# Side-chain swaps in a minibinder against an archaeal SCP2 domain

The target is the SCP2 domain-containing protein from a Thermoplasmata archaeon.

Target sequence: MTVEEELALLVDRFNRRAETNPAVSDELSDLERTIRLRLTDEGTYAVDLRGGRLGGLRTSATGPADITITTDVATFHGLVRKDLGPMKAIFSQKLKIEGSLDDKLLFRRLL

Starting binder sequence: SEEEREDIIFLLAMELVSLFRHLMKKKGLSKKEARRTIARVLRREYPGDPELVEETLDEIREYV

Modelled complex:
């Protein structure tokens, strides 16, 4: 599965969860974030969080972002598949989230 | 809820791994002594939820 396909899977999985759990989408509904994913061994992608949903998946993302996530393809694959926990990835320095503690919590919720 | 509980554990872990490492490196505590210190703080902050305390300590153990 390509990185773009995995990102699309993640977006779709989160949006389905938000639709079936209105409390999740309501908590995030006032929040607007551009989230950049930087894969050190591939490239840069972005998605937008708006109205409690993810959308706007794009490649070669060079614009501004509110949250920047830096990792590699193997780590990202493990996070999406839930074979690797985000805390283990962070504390082993395989995943860096540039942002507040709330931003780190947000990323965990998106997985 | 279970999601809220997992969020609390995640936030606690992010702060407490740093504190755990500080206690060992700067205060010279053994791993066992640092764990006891953190457990005491957690029990004080969450006196009605000993399972939360234990779950949090289990979560951070791998990273310290």
């Amino acid at each position: 599965m390509t990185v773009e396909e995995e990102l699309a899977l993640l977006v779709d999985r989160f949006n389905r969860r938000a639709e079936t759990n209105p409390a999740v989408s309501d908590e995030l509904s006032d929040l607007e974030r551009t989230i950049r994913l930087r894969l050190t061994d591939e490239g840069t992608y972005a998605v937008d969080l708006r109205g409690g949903r993810l959308g706007g998946l794009r490649t070669s993302a060079t614009g501004p972002a509110d949250i920047t996530i830096t990792t590699d393809v193997a780590t990202f694959h493990g996070l999406v598949r839930k074979d690797l926990g985000p805390m283990k990835a962070i504390f082993s320095q395989k995943l860096k989230i540039e942002g507040s503690l709330d931003d780190k919590l947000l990323f965990r919720r998106l997985l | 809820s279970e999601e809220e509980r997992e969020d609390i554990i995640f936030l606690l872990a992010m702060e407490l791994v740093s504190l755990f490492r500080h206690l060992m490196k700067k205060k010279g505590l053994s791993k066992k002594e640092a764990r006891r210190t953190i457990a005491r703080v957690l029990r004080r902050e969450y006196p009605g939820d000993p399972e939360l305390v234990e779950e949090t300590l289990d979560e951070i153990r791998e990273y310290v």

All structures and binding effects described here are computed predictions, not experimental measurements.

## 1. Position 11

Swapping L to W at position 11 of the binder brings predicted binding down relative to the parent, here the starting design. L11 lies on helix 1 and rests against target L101 and L105. The mutant cannot be placed reliably on the target, so its contacts are unknown, but a rigid indole ring may be too bulky to fit against these leucines. The parent is retained.

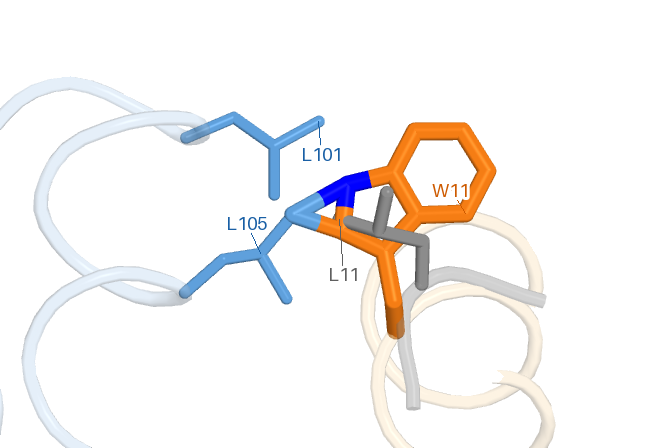
The L to W swap at binder position 11, with the old side chain in gray, the new one in orange, and target L101 and L105 in blue. Only one of the repeated predictions is pictured each time, with dashes for its possible hydrogen bonds; the text goes by what most predictions agree on, which may be fewer bonds.

## 2. Positions 14, 58 and 62

Predicted affinity following M to L at position 14, D to N at position 58 and E to Q at position 62 is essentially unchanged. On helix 1, M14 meets target I90, F91, L101 and K104. Leucine keeps all of these except L101, suggesting that another hydrophobic side chain of similar size can serve. On helix 3, D58 has no lasting contact and E62 only grazes target K88, while neither replacement engages the target. These swaps are not carried forward.

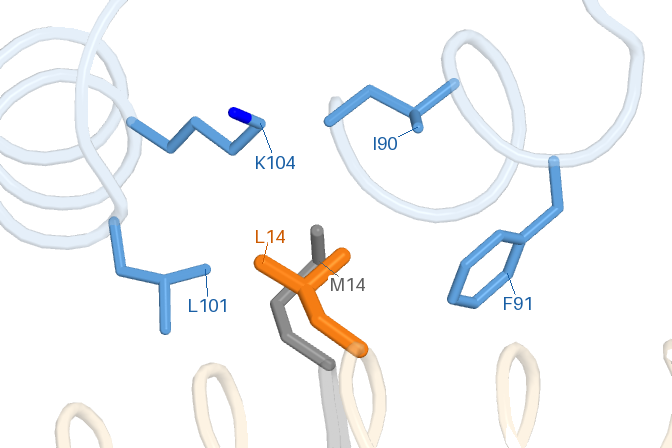
The M to L swap at binder position 14, beside target I90, F91, L101 and K104.

## 3. Positions 7, 45 and 64

The combined effect of D to A at position 7, E to K at position 45 and V to A at position 64 is to reduce predicted binding. D7, on helix 1, lies against target L105 and forms salt bridges with target R108 and R109, whereas binder E45 and V64 make no persistent contact. No dependable bound arrangement emerges for the mutant. Loss of the salt bridges is a plausible cause, although that swap is not tested alone. The parent stays.

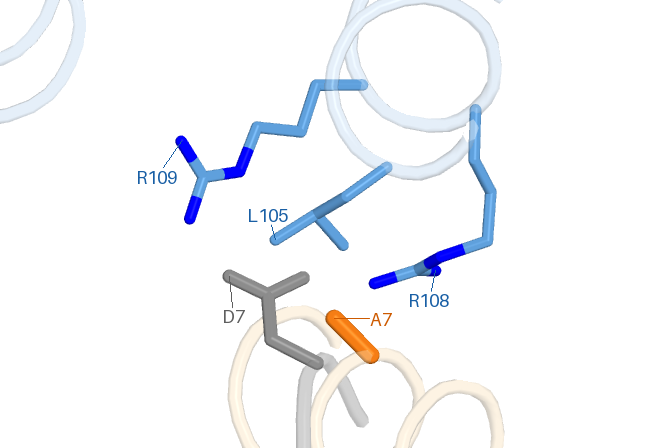
The D to A swap at binder position 7, with the mutant superimposed on the parent's pose near target L105, R108 and R109.

## 4. Positions 7, 14 and 15

With D to E at position 7, M to A at position 14 and E to A at position 15, modelled binding to the target gets worse. The mutant's placement is uncertain, so any explanation rests on the parent. Glutamate preserves the charge facing target R108 and R109 but extends its reach, and alanine removes most of the hydrophobic surface that M14 offers. Either could matter, probably more than the loss of E15, which only brushes target L101. None of the swaps is kept.

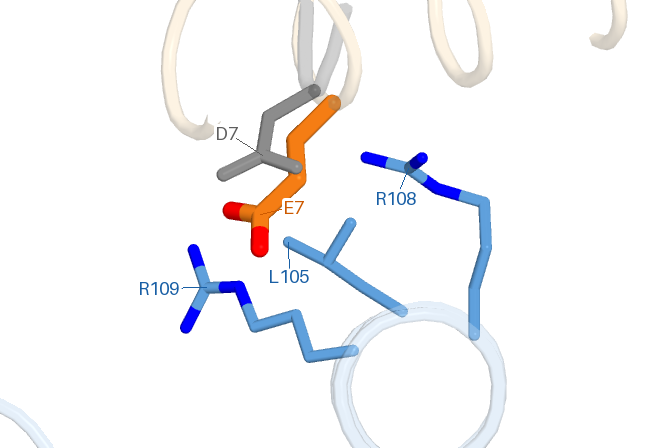
The D to E swap at binder position 7, overlaid on the parent's pose with target L105, R108 and R109.

## 5. Position 45

Swapping E to Q at position 45 brings predicted binding up relative to the parent. This residue sits on helix 2, and neither side chain holds a contact with the target. The swap removes a negative charge while preserving size, but the contacts do not explain the gain. This mutant becomes the parent.

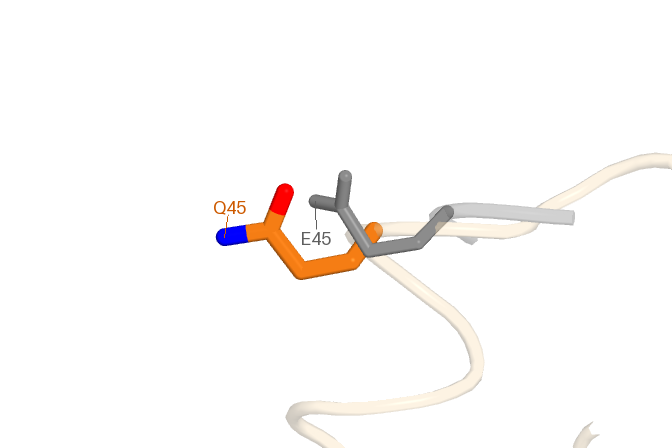
The E to Q swap at binder position 45, with no target residue near enough to show.

## 6. Positions 7, 21 and 62

Computed affinity following D to Q at position 7, R to V at position 21 and E to D at position 62 turns out lower. In the parent, R21 and E62 merely skim target F91 and K88, respectively. D7 pairs with target R108 and R109, though it also lies near the like charge of target E27. The mutant has no well-defined binding mode. Neutral glutamine may sacrifice more attraction than it relieves repulsion, but the accompanying swaps could also contribute. The parent is unchanged.

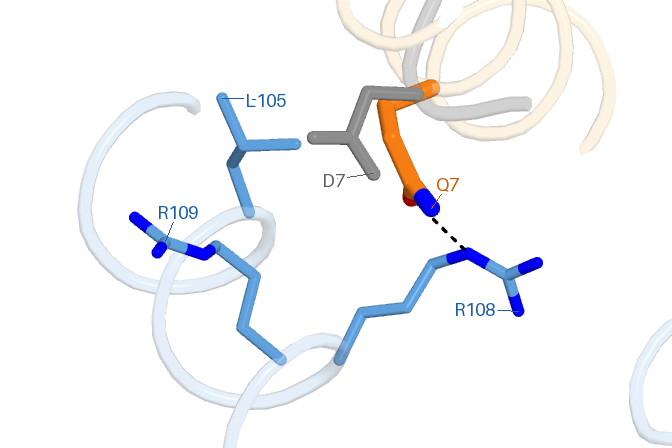
The D to Q swap at binder position 7, facing target L105, R108 and R109.

## 7. Position 64

The effect of V to I at position 64 is to leave predicted binding about as it was. Neither residue at this terminal loop position engages the target consistently. Elsewhere, binder A13 gains packing against target M87 and F91, while binder M14 loses target L101 and binder E59 and Y63 lose target M87. These shifts may roughly cancel, and the swap is not adopted.

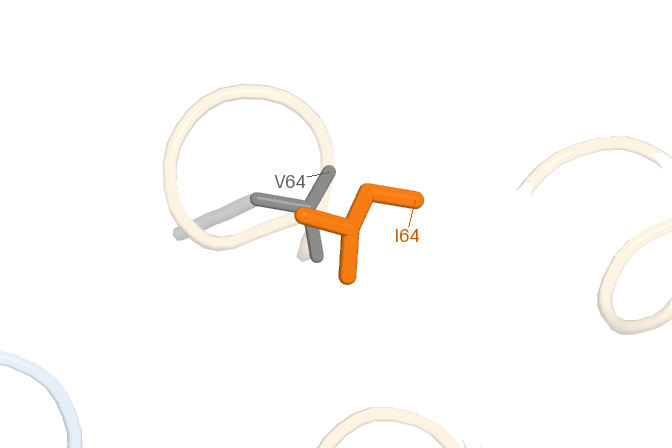
The V to I swap at binder position 64, with no target residue within drawing distance.

## 8. Position 10

With F to W at position 10, modelled binding to the target gets much worse. F10 projects from helix 1 to meet target M87, K104, L105 and R108, where the long stems of lysine and arginine can add to the nonpolar surface. The mutant yields no trustworthy complex. The larger ring is perhaps hard to accommodate with the rest of this parent's interface as it stands. The parent keeps F10.

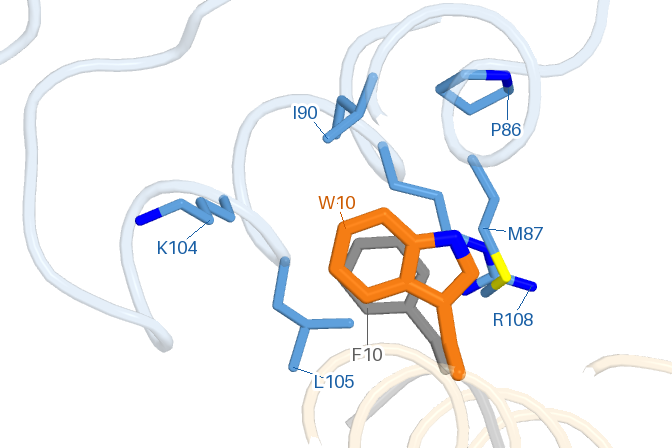
The F to W swap at binder position 10, among target P86, M87, I90, K104, L105 and R108.

## 9. Positions 10, 17 and 21

Swapping F to W at position 10, V to A at position 17 and R to N at position 21 brings predicted binding sharply up relative to the parent. All three lie along helix 1. W10 sits against target M87 and R108, A17 maintains the contact valine made with target F91, and N21 meets target Q93, where arginine only grazed F91. Nearby, binder A13 gains target M87, binder F20 gains target F91, and binder M14 exchanges target F91 and L101 for I97.

Since tryptophan alone is strongly unfavorable in the same parent, the outcome depends on one or both companion swaps. One interpretation is that smaller side chains at 17 and 21 let the helix settle in a way that accommodates the indole. The mutant becomes the parent, with all three swaps.

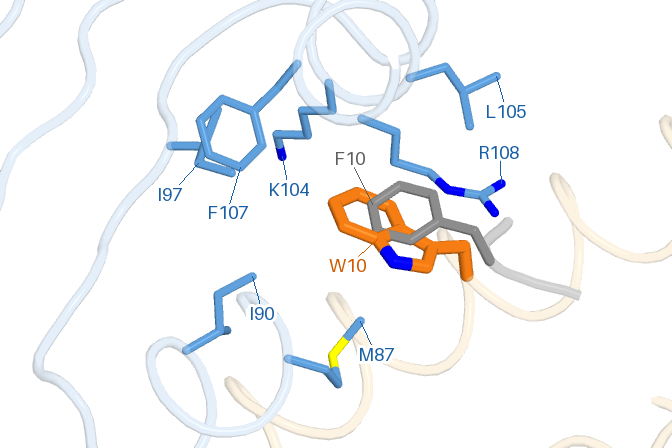
The F to W swap at binder position 10, surrounded by target M87, I90, I97, K104, L105, F107 and R108.

## 10. Positions 25, 60 and 63

Predicted affinity following K to Y at position 25, I to Y at position 60 and Y to F at position 63 turns out far lower. In the parent, K25 hydrogen-bonds to target Q93, I60 touches target F91, and Y63 lies across target M87, K88 and F91. The mutant's bound geometry is unresolved. A disrupted hydrogen bond at 25, crowding at 60 and the missing hydroxyl at 63 are all possible causes that cannot be separated here. The swaps are discarded.

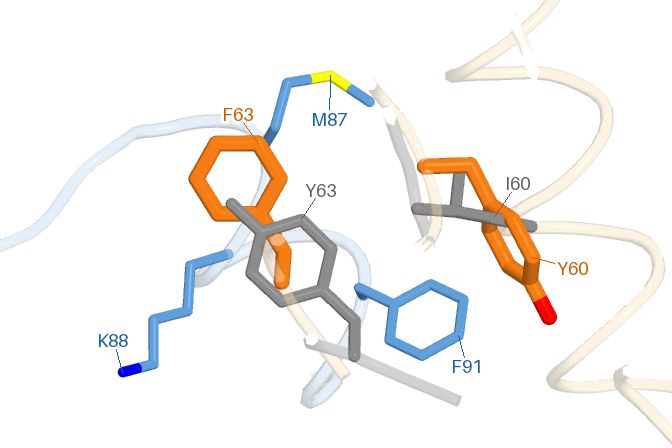
The Y to F swap at binder position 63 and I to Y at position 60, with target M87, K88 and F91.

## 11. Position 10

The effect of W to V at position 10 is to reduce predicted binding greatly. W10 contacts target M87 and R108, whereas the valine mutant finds no reliable position on the target. A short, branched side chain probably cannot span the surface that the indole covers, and valine is also less favorable in a helix. W10 is retained.

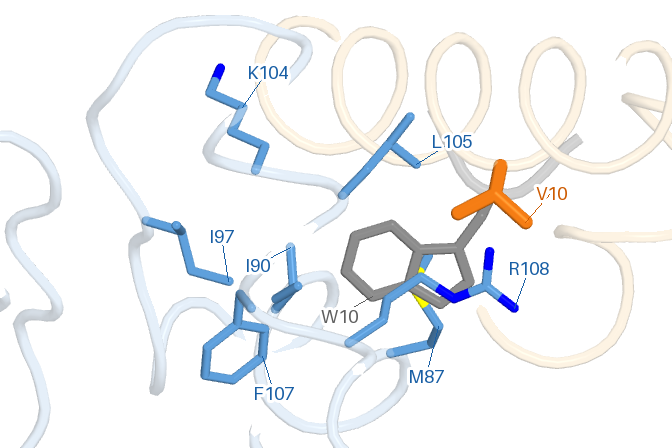
The W to V swap at binder position 10, with target M87, I90, I97, K104, L105, F107 and R108.

## 12. Position 15

With E to R at position 15, computed binding to the target stays roughly where it was. E15, on helix 1, makes only marginal contact with target K104, and arginine makes none that persists. Tolerance of a charge reversal suggests that this position is peripheral to the interface. The parent remains as it is.

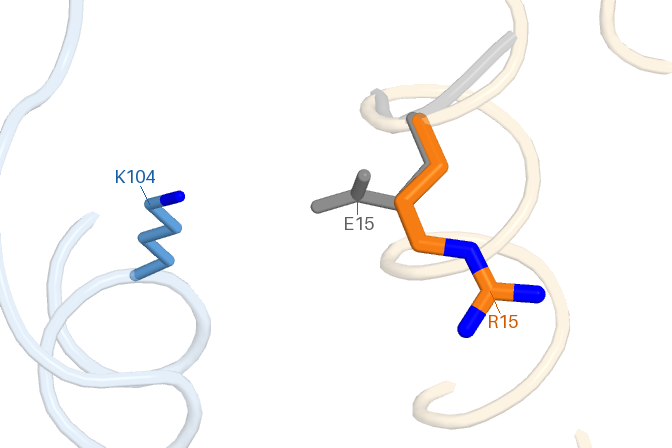
The E to R swap at binder position 15, near target K104.

## 13. Positions 10, 14 and 29

Swapping W to F at position 10, M to Q at position 14 and L to M at position 29 brings predicted binding steeply down. In the parent, W10 meets target M87 and R108, M14 nestles among target M87, I90, I97 and K104, and the loop residue L29 has no regular target partner. The mutant's contacts cannot be assigned with confidence. A polar amide probably suits the largely hydrophobic surroundings of position 14 poorly, and phenylalanine may no longer fill the space at 10, but neither effect is isolated. The parent is kept.

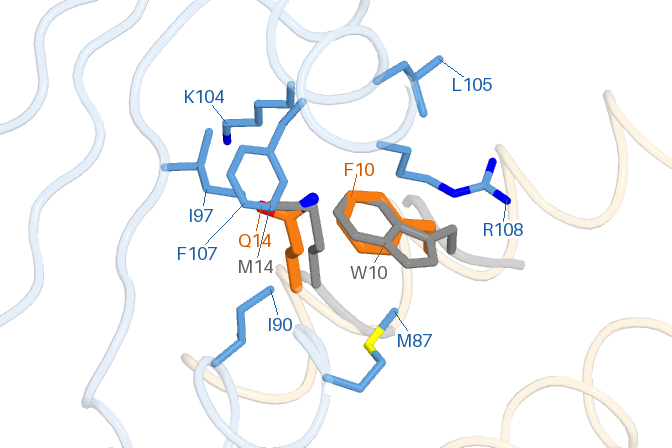
The W to F swap at binder position 10 and M to Q at position 14, with target M87, I90, I97, K104, L105, F107 and R108.

## 14. Position 10

Modelled affinity following W to M at position 10 turns out much lower. No credible complex is obtained to show whether methionine reaches the indole's partners, target M87 and R108. Methionine is long and readily forms helices, so this result, together with that for valine, suggests that hydrophobicity is insufficient and a broad aromatic face matters. The parent again keeps W10.

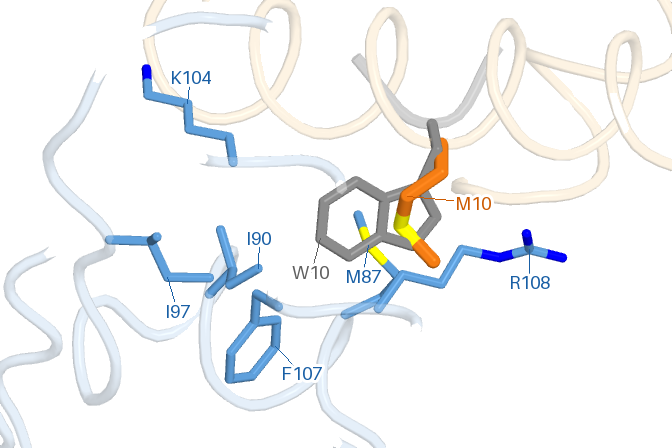
The W to M swap at binder position 10, beside target M87, I90, I97, K104, F107 and R108.

## 15. Positions 15, 20 and 64

The joint effect of E to R at position 15, F to Y at position 20 and V to I at position 64 is to strengthen predicted binding. Y20 and I64 both lie against target F91, as their predecessors do in the parent. R15 has no lasting contact, and binder A17 gains target I90.

The swap at 15 is neutral alone, and that at 64 is neutral in an earlier parent where the position makes no steady contact. Slightly larger side chains may now fit better around target F91, but the gain cannot be assigned to Y20 or any other single swap. All three pass into the new parent.

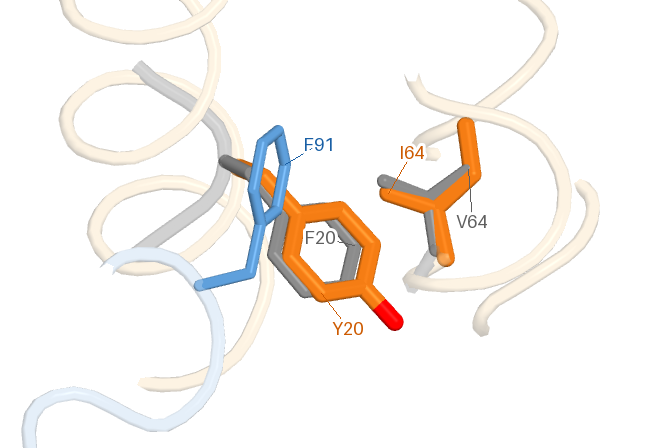
The F to Y swap at binder position 20 and V to I at position 64, next to target F91.

## 16. Position 63

With Y to V at position 63, predicted binding to the target gets far worse. From helix 3, tyrosine spans target M87, K88 and F91, while valine reaches only K88 and F91. New salt bridges from binder E6 to target R108 and from binder D7 to target R109 do not compensate. The likely cost is the lost aromatic surface, including its contact with target M87. The swap is rejected.

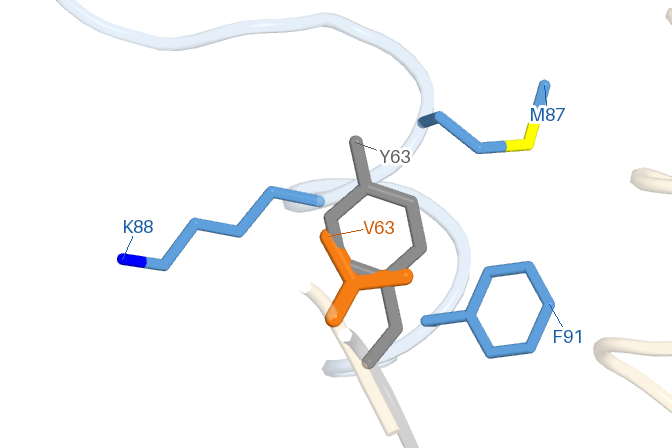
The Y to V swap at binder position 63, with target M87, K88 and F91.

## The resulting design and what the target favors

The best design overall is mutant 15, which has a confidently modelled interface and is predicted to bind far better than the starting design. It carries Q45 from mutant 5, W10, A17 and N21 from mutant 9, and its own R15, Y20 and I64.

Final binder sequence: SEEEREDIIWLLAMRLASLYNHLMKKKGLSKKEARRTIARVLRRQYPGDPELVEETLDEIREYI

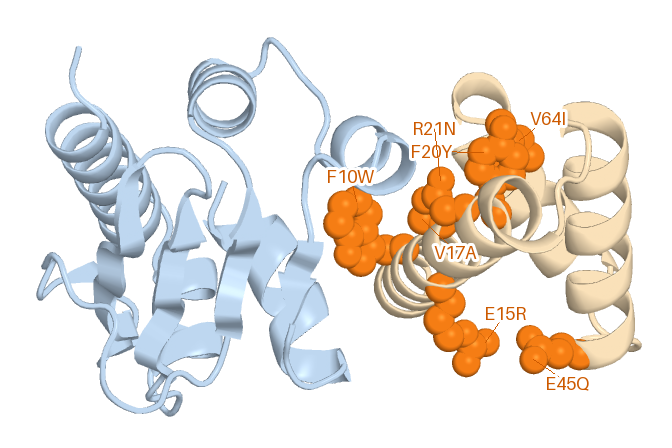
The final complex, with the target in pale blue, the binder in pale orange and side chains that differ from the start as orange spheres.

The predictions favor a hydrophobic face on binder helix 1, with tryptophan at 10 against target M87 and R108, leucine at 11 against target L101 and L105, and methionine at 14 against target I90, I97 and K104. Tryptophan is favored only in designs that also carry the smaller A17 and N21. Target F91 is best surrounded by binder A17, Y20, I60, Y63 and I64, with the ring of Y63 also covering target M87 and K88. Polar contacts flank this core, as binder E3 and D7 pair with target R109 and R108, respectively, and binder N21 and K25 hydrogen-bond to target Q93.

The clearest choices to avoid are valine or methionine at 10, valine at 63 and, at least in the starting design, tryptophan at 11. Replacing D7, or making position 14 very small or polar, also appears unfavorable, although that evidence comes only from combined swaps. Above all, the predictions favor choosing side chains along helix 1 together, since a large ring that is disfavored alone can become central to the interface once other residues on the same face change.